# Editing a Minibinder Against an NTF2 Family Protein

The target is a nuclear transport factor 2 (NTF2) family protein from Actinomycetes. Its binding site is built largely from strands and loops, with several aromatic side chains and exposed backbone groups.

Target sequence: MTTWTNDEPTRIEHEEVINAYRAHLQAMADGDTDTDTLDDLLDDGFTLTHITGYVQPKAEWLSQMRAGRFDYHHVDEKDVTVSIEGDTARLVGRIITDATVYGAHANWPLRLTMDYAHEGDTWTALRSVATTW

The starting binder is a helical design of 87 residues: SRLRKLLKSIGVTDEETIKALVKLMEKLIKKMAEKIKERGIKEDNSKEVKKMKEKLKKEAEKHGLSEKTAQNALMLVIGMTFLEVNN

Co-folded model of the target and the binder:
């Protein structure tokens, strides 16, 4: 088949990826009390590359959120773009997050470059790479 | 060094400017990491972050860099402080 599974995604598929991203942002903000929601949104091999270049494994990131070492008090979405090819998507979103990282409280302007995979009827995050803007 | 690479990634390419910023940033990272290790990771460090921001803003102005570049340098200092404390 095919056909309409070609390289031109529908408006619905774009909105599905954006909705997965927004759920991801909300789950980060809720991570002080609930990391299970974020865990479900992330592939088992998910990594977060910090602005320093450090590539943090999923389990380490979630563990440090539970320990209070990454505390995302608020995540403010600025813009987002999505490019979908087949069962994968690349999303680039700019946010400002009011967060405390190892005791340093600041507003972090982050550009998140995220790769998603379509598995069944959901979009699962494979990786996120953060840069500043 | 890692800081040199990171500064280039945020648009700082002049070598004299890179050397000055790396020197200041290394000092700030070490000082902040020592304070965090002494006081604990959940202490409010807002005053220290503000001091670092002002120092980076001043240094950036000396080299004709934008306030946005100074803010990005502050973000790098905080991020590298996390690595320093974690290791």
């Amino acid at each position: 088949m095919t056909t309409w599974t070609n390289d031109e995604p529908t408006r619905i598929e774009h909105e599905e990826v954006i909705n997965a991203y927004r759920a991801h942002l909300q789950a980060m903000a809720d991570g002080d009390t609930d990391t299970d929601t974020l865990d479900d949104l992330l592939d088992d091999g998910f990594t977060l590359t910090h602005i320093t270049g450090y590539v943090q494994p999923k389990a380490e990131w979630l563990s440090q959120m539970r320990a209070g070492r990454f505390d995302y008090h608020h995540v403010d979405e600025k813009d987002v773009t999505v490019s979908i090819e087949g069962d994968t998507a690349r999303l680039v979103g700019r946010i400002i997050t009011d967060a405390t990282v190892y005791g340093a409280h600041a507003n972090w302007p982050l550009r998140l470059t995220m790769d998603y995979a379509h598995e069944g009827d959901t979009w699962t995050a494979l990786r996120s790479v953060a840069t500043t803007w | 060094s890692r800081l040199r690479k990171l500064l280039k990634s945020i648009g700082v390419t002049d070598e004299e400017t890179i050397k000055a910023l790396v020197k200041l940033m290394e000092k700030l990272i070490k000082k902040m990491a020592e304070k965090i290790k002494e006081r604990g990771i959940k202490e409010d460090n807002s005053k220290e972050v503000k001091k670092m921001k002002e120092k980076l803003k001043k240094e950036a102005e000396k080299h004709g860099l934008s306030e946005k570049t100074a803010q990005n340098a502050l973000m790098l200092v905080i991020g590298m402080t996390f690595l320093e404390v974690n290791n």

All structures and binding effects here are predicted from computer models rather than measured. Each trial edits the best design so far, called the template, and is compared with it.

## Trial 1: K68->Q/N72->H

In binder helix 4, K68 rests against target W133 and hydrogen-bonds to its backbone, while N72 grazes target T132 and W133. According to the prediction, K68->Q/N72->H makes the binder much worse at holding the target. No reliable binding pose emerges. Losing the lysine's contacts may contribute, but the two effects cannot be separated.

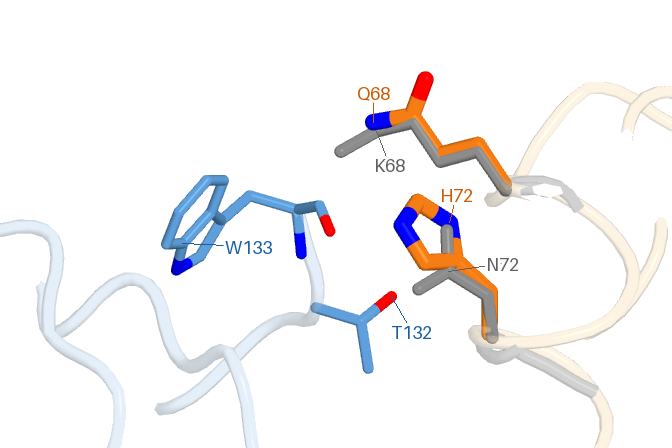
K68->Q/N72->H overlaid on the template's pose near target T132 and W133, with old side chains gray, new ones orange and target residues blue. These views use one predicted model apiece and draw its polar contacts as dashes; the text goes by what most predictions agree on, which may be fewer bonds.

## Trial 2: K42->Y/K68->Y

Binder loop residue K42 only brushes target A67, while binder K68 engages target W133. The K42->Y/K68->Y variant is predicted to reduce affinity sharply. Its placement is uncertain, perhaps because a rigid ring fits poorly where a flexible lysine sat.

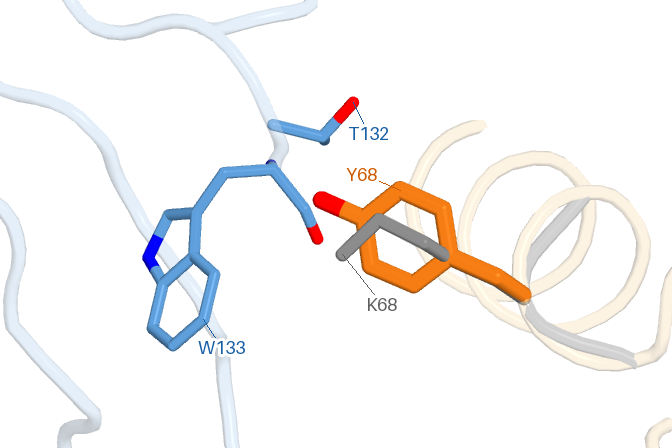
K68->Y overlaid on the template's pose, beside target T132 and W133.

## Trial 3: M80->Q/F82->N

On binder helix 4, M80 leans on target T52, and F82 nestles among target F70, V101 and Y102. Variant M80->Q/F82->N is modelled as strongly affinity-lowering. No convincing complex forms, which suggests that polar amides cannot replace this nonpolar surface.

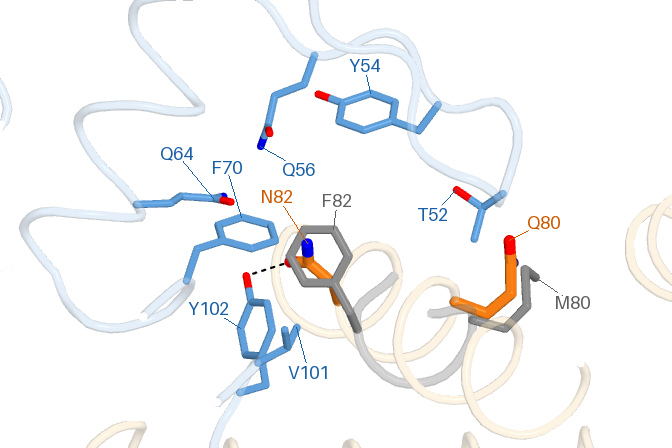
M80->Q/F82->N with target T52, F70, V101 and Y102.

## Trial 4: F82->N

F82->N alone removes the binder's ring from target F70, V101 and Y102. Predicted binding is down against the template. The asparagine touches and hydrogen-bonds to target Y102, while binder I36 reaches that tyrosine and binder N86 bonds to target R69. These gains apparently cannot repay the lost hydrophobic contact.

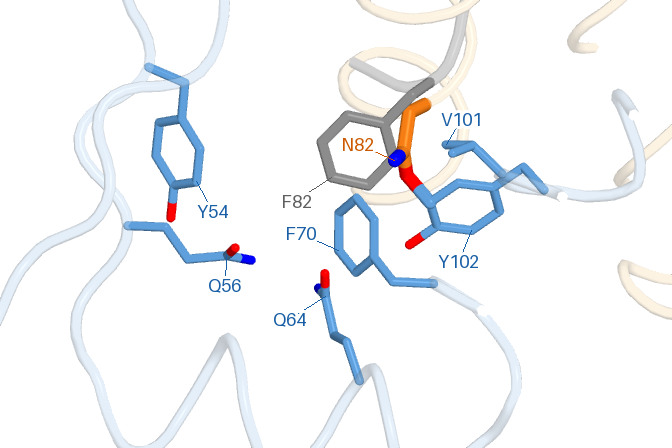
F82->N among target Y54, F70, V101 and Y102.

## Trial 5: M80->N

Binder M80, which lies against target T52, becomes a shorter, polar asparagine. The prediction is that M80->N greatly loosens the binder's hold. The pose is no longer well defined, suggesting that the methionine supports either the interface or the helix presenting it.

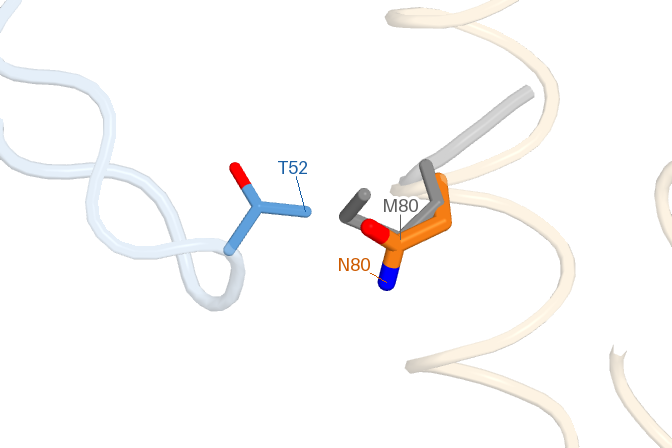
M80->N beside target T52.

## Trial 6: I41->T/K68->S

Binder loop residue I41 contacts target R69 and Y102 and shares a backbone hydrogen bond with target G103. Binder K68 meets target W133. I41->T/K68->S is computed to be a strongly affinity-reducing change. The binder cannot be placed reliably, possibly because smaller polar residues weaken both patches at once.

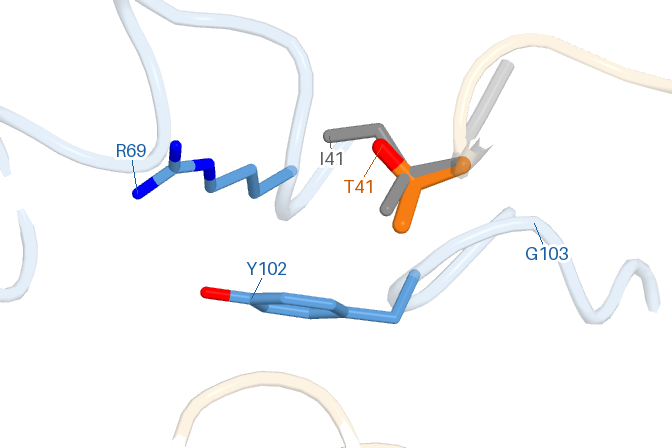
I41->T overlaid on the template's pose, near target R69, Y102 and G103.

## Trial 7: E67->D/N72->H

In binder helix 4, E67 has no lasting target contact, and N72 skims target T132 and W133. Variant E67->D/N72->H is predicted to be affinity-lowering. The histidine presses against both target residues and bonds to the W133 backbone, but binder L83 loses target T52. A local gain may come at a cost elsewhere, and aspartate also favors helices less than glutamate does.

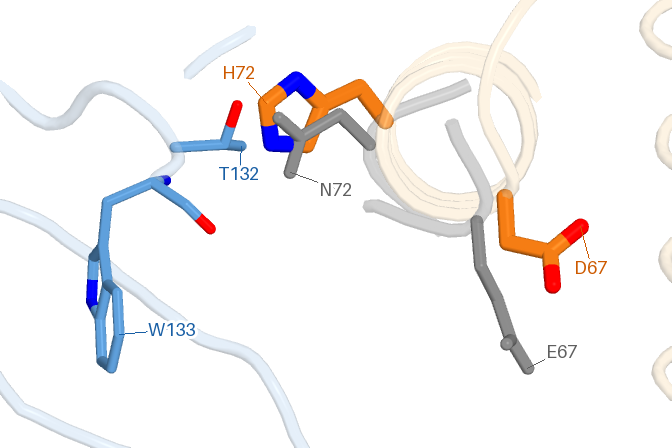
E67->D/N72->H with target T132 and W133.

## Trial 8: M75->Y/G79->L

Midway along binder helix 4, M75 fits among target I51, W108, P109 and T132, while G79 lightly meets target T52 and W108. With M75->Y/G79->L, computed binding falls far below the template's. No dependable pose remains, and enlarging both residues probably crowds the helix away from the site.

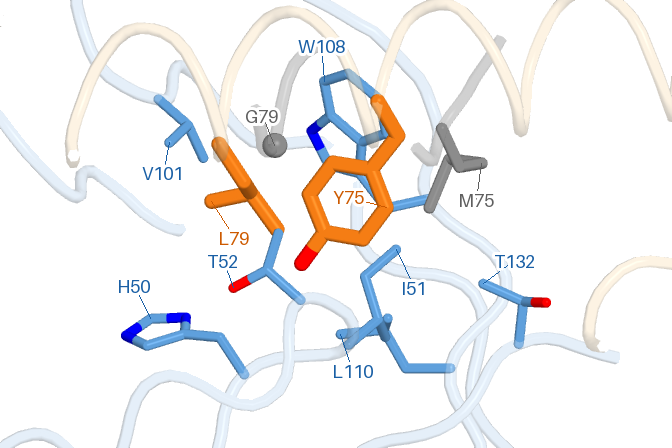
M75->Y/G79->L among target I51, T52, W108 and T132.

## Trial 9: I41->V/T81->V

Binder I41 sits against target R69, Y102 and G103, while T81 in binder helix 4 makes no persistent contact. According to the prediction, I41->V/T81->V makes the binder better at holding the target, and it becomes the template.

Binder V41 keeps target Y102 and the backbone bond to G103, and binder V81 stays off the interface. Binder F82 gains target Y54, and binder N86 bonds to target Q64. The helix may settle differently, though neither edit can be credited alone.

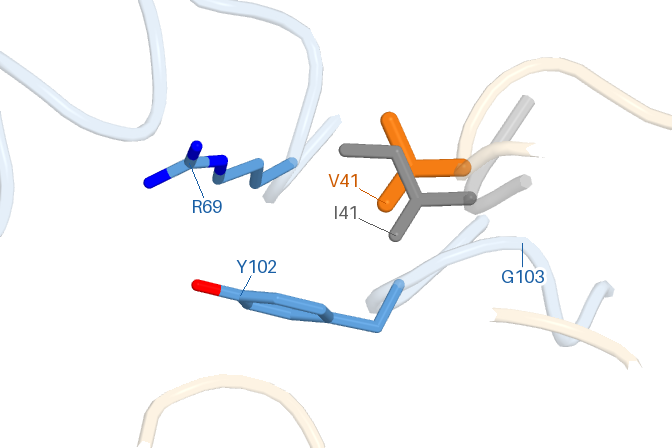
I41->V beside target R69, Y102 and G103.

## Trial 10: L83->K/N86->S

Near the end of binder helix 4, L83 covers target T52 and Y54, and N86 hydrogen-bonds to target Q64 and Y102. The L83->K/N86->S variant is expected to reduce affinity greatly. Its pose is unresolved. Lysine may bury a charge unfavorably, and serine may be too short for the asparagine's bonds.

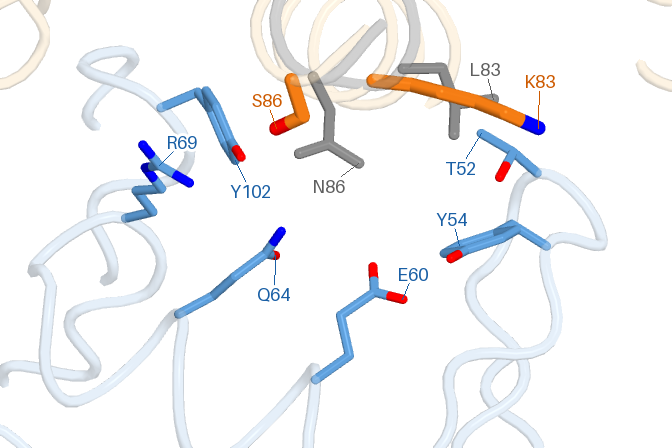
L83->K/N86->S overlaid on the template's pose, near target T52, Y54, Q64 and Y102.

## Trial 11: K57->R/G79->E

K57 in binder helix 3 has no regular target partner, and binder G79 just reaches target T52 and W108. Variant K57->R/G79->E is modelled as affinity-enhancing, and both edits are carried forward.

The glutamate hydrogen-bonds to target H50 and lies along target H50, I51, T52 and W108, while binder I78 gains target V101. It plausibly fills space that glycine left empty while offering the histidine a polar partner. A contribution from binder R57 cannot be excluded.

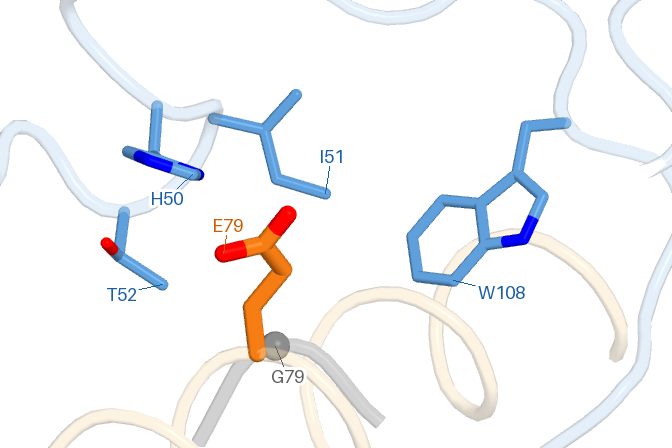
G79->E among target H50, I51, T52 and W108.

## Trial 12: M80->N

Binder M80 still rests on target T52 in this template. With M80->N, predicted binding is down. The asparagine scarcely reaches that threonine. The penalty is milder than in trial 5, but both results suggest that this position suits a longer, nonpolar side chain.

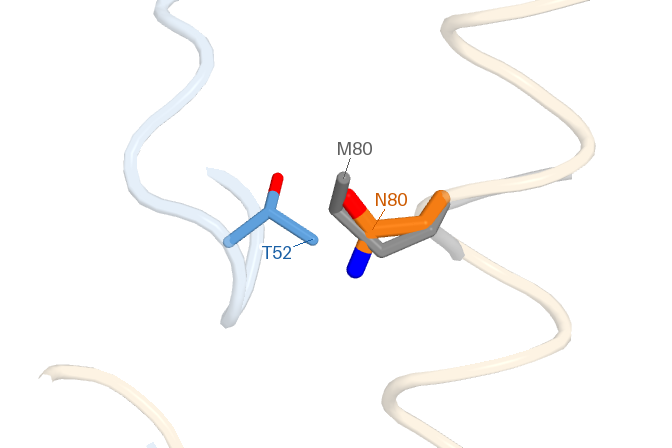
M80->N next to target T52.

## Trial 13: L6->Y

L6 in binder helix 1 contacts target T52. In the model, L6->Y leaves the binder much worse at holding the target. The tyrosine meets target I51 and hydrogen-bonds to target T132, which loses its contact with binder N72. The larger ring may disturb the seating of helix 4.

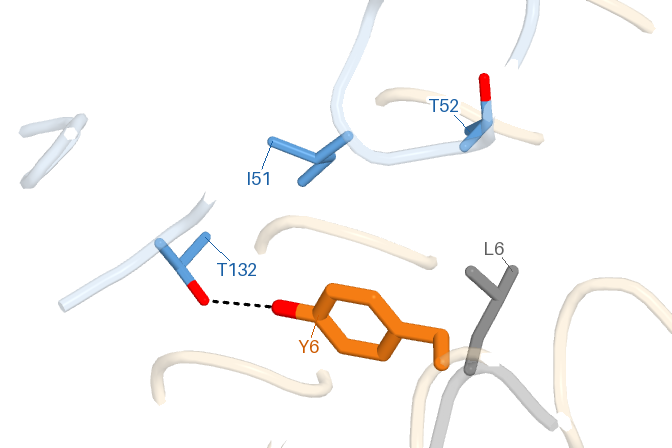
L6->Y with target I51, T52 and T132.

## Trial 14: N86->D

Binder N86 now hydrogen-bonds to target E60, Q64 and Y102. N86->D is predicted to be a strongly affinity-enhancing change, and it joins the template.

The aspartate forms a salt bridge with target R69, and it rests against target Y102 while keeping that hydrogen bond. Asparagine and aspartate are nearly the same size, so the likely benefit is a negative charge placed beside the arginine.

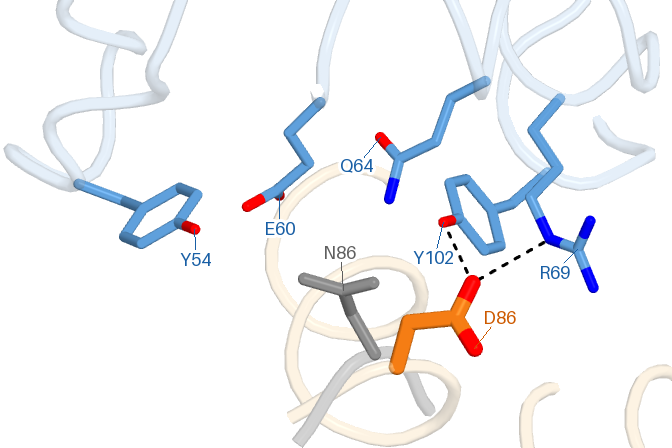
N86->D among target E60, Q64, R69 and Y102.

## Trial 15: V49->R

V49 in binder helix 3 sits against target A104. Variant V49->R is computed to be strongly affinity-lowering. The arginine keeps that contact and bonds to the target H105 backbone, but binder N45 loses its bond to target G103 and binder Q71 leaves target P109. Accommodating the long, charged side chain probably shifts the binder.

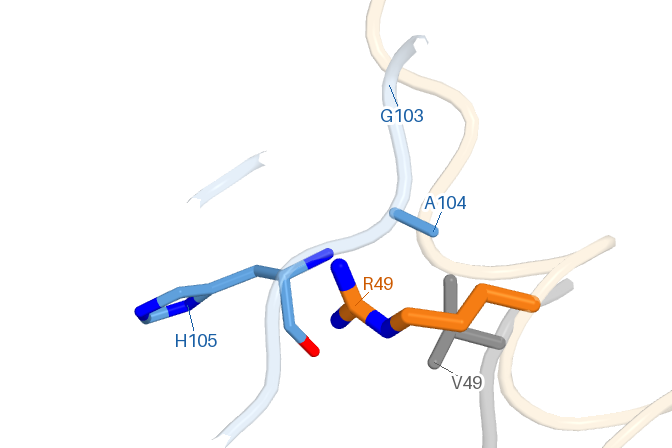
V49->R beside target G103, A104 and H105.

## Trial 16: F82->S

Binder F82 is now surrounded by target H50, Y54, F70 and Y102. With F82->S, modelled binding drops far below the template's. Serine retains only target Y102, and binder Q71 loses target P109, although binder V41 and K68 gain interactions. As with asparagine, a small polar residue seems unable to fill this aromatic pocket.

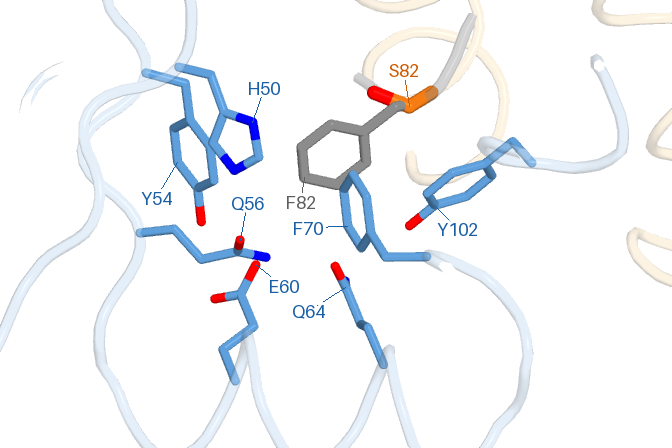
F82->S among target H50, Y54, F70 and Y102.

## Trial 17: V49->T/E79->R

Binder V49 touches target A104, and binder E79 bonds to target H50 beside I51, T52 and W108. According to the prediction, V49->T/E79->R severely weakens the binder's hold. No trustworthy pose results. Arginine's bulk and reversed charge are plausible causes, though the polar threonine may also contribute.

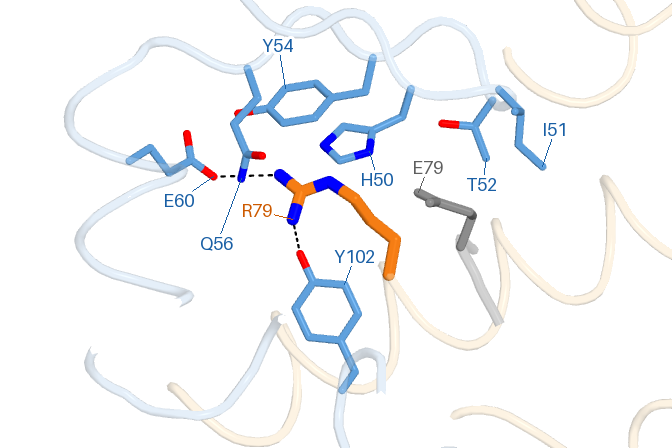
E79->R with target H50, I51, T52 and Y54.

## Trial 18: I36->L/V41->I

I36 in binder helix 2 contacts target Y102, and binder V41 contacts target R69 and Y102. The I36->L/V41->I variant is predicted to reduce affinity steeply. Both positions keep their partners, while binder Q71 loses target P109. These contacts do little to explain so large an effect.

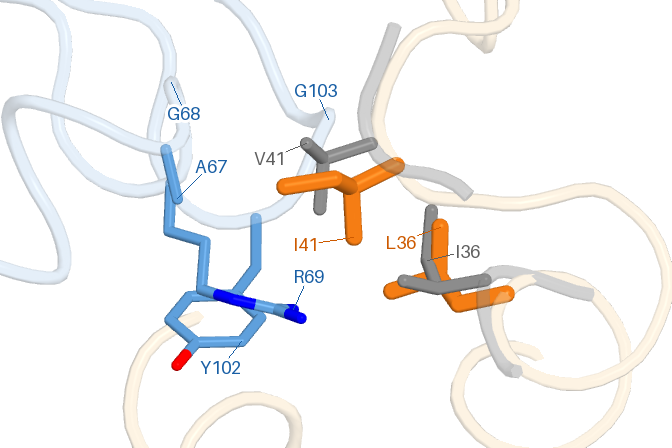
I36->L/V41->I near target R69, Y102 and G103.

## Trial 19: E79->A

Binder E79, which spans target H50, I51, T52 and W108, is trimmed to alanine. Variant E79->A is modelled as strongly affinity-lowering. Alanine reaches only target I51, which binder M75 no longer touches, and binder Q71 loses target P109. This single edit supports the inference that the glutamate's reach and hydrogen bond matter.

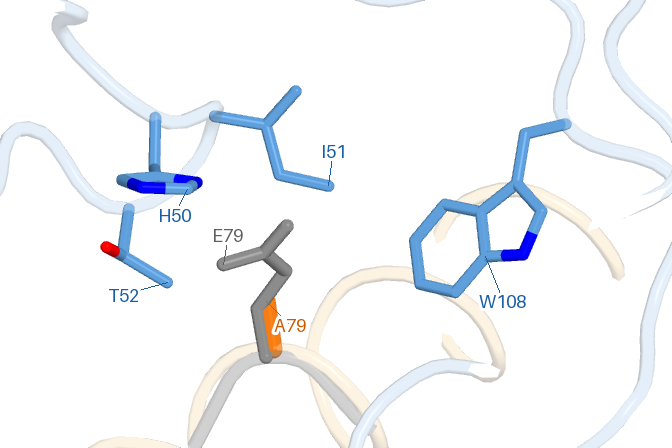
E79->A among target H50, I51, T52 and W108.

## The design with I41->V/K57->R/G79->E/T81->V/N86->D

The best design is the template from trial 14. It is predicted to bind far better than the starting design, with a confidently modelled interface.

Final sequence: SRLRKLLKSIGVTDEETIKALVKLMEKLIKKMAEKIKERGVKEDNSKEVKKMKEKLRKEAEKHGLSEKTAQNALMLVIEMVFLEVDN

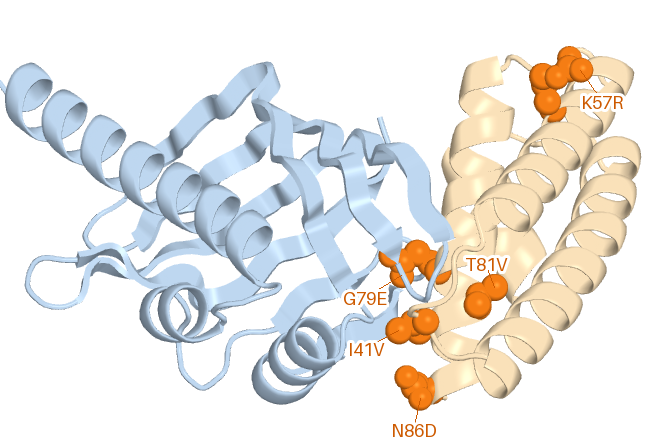
The whole final complex, with the target pale blue, the binder pale orange and side chains that differ from the start as orange spheres.

## What this target wants from a binder

The predictions favor a largely hydrophobic face on binder helix 4. Binder M75 and I78 lie against target W108, M80 and L83 cover target T52, and aromatic F82 sits among target H50, Y54, F70 and Y102. They also favor acidic binder residues with specific partners: glutamate at 79 for target H50, and aspartate at 86 for target R69.

Around that helix, the favored design uses compact aliphatic side chains: binder L6 at target T52, binder I36 and V41 at target Y102, and binder V49 at target A104.

The predictions argue against small polar residues at binder positions 80 and 82, alanine at 79, and bulky replacements at 6 and 49. Keeping binder K68 and avoiding a positive charge at 79 or 83 also look prudent, though that evidence comes only from paired edits. An added hydrogen bond is not enough to raise predicted affinity when existing contacts are given up for it.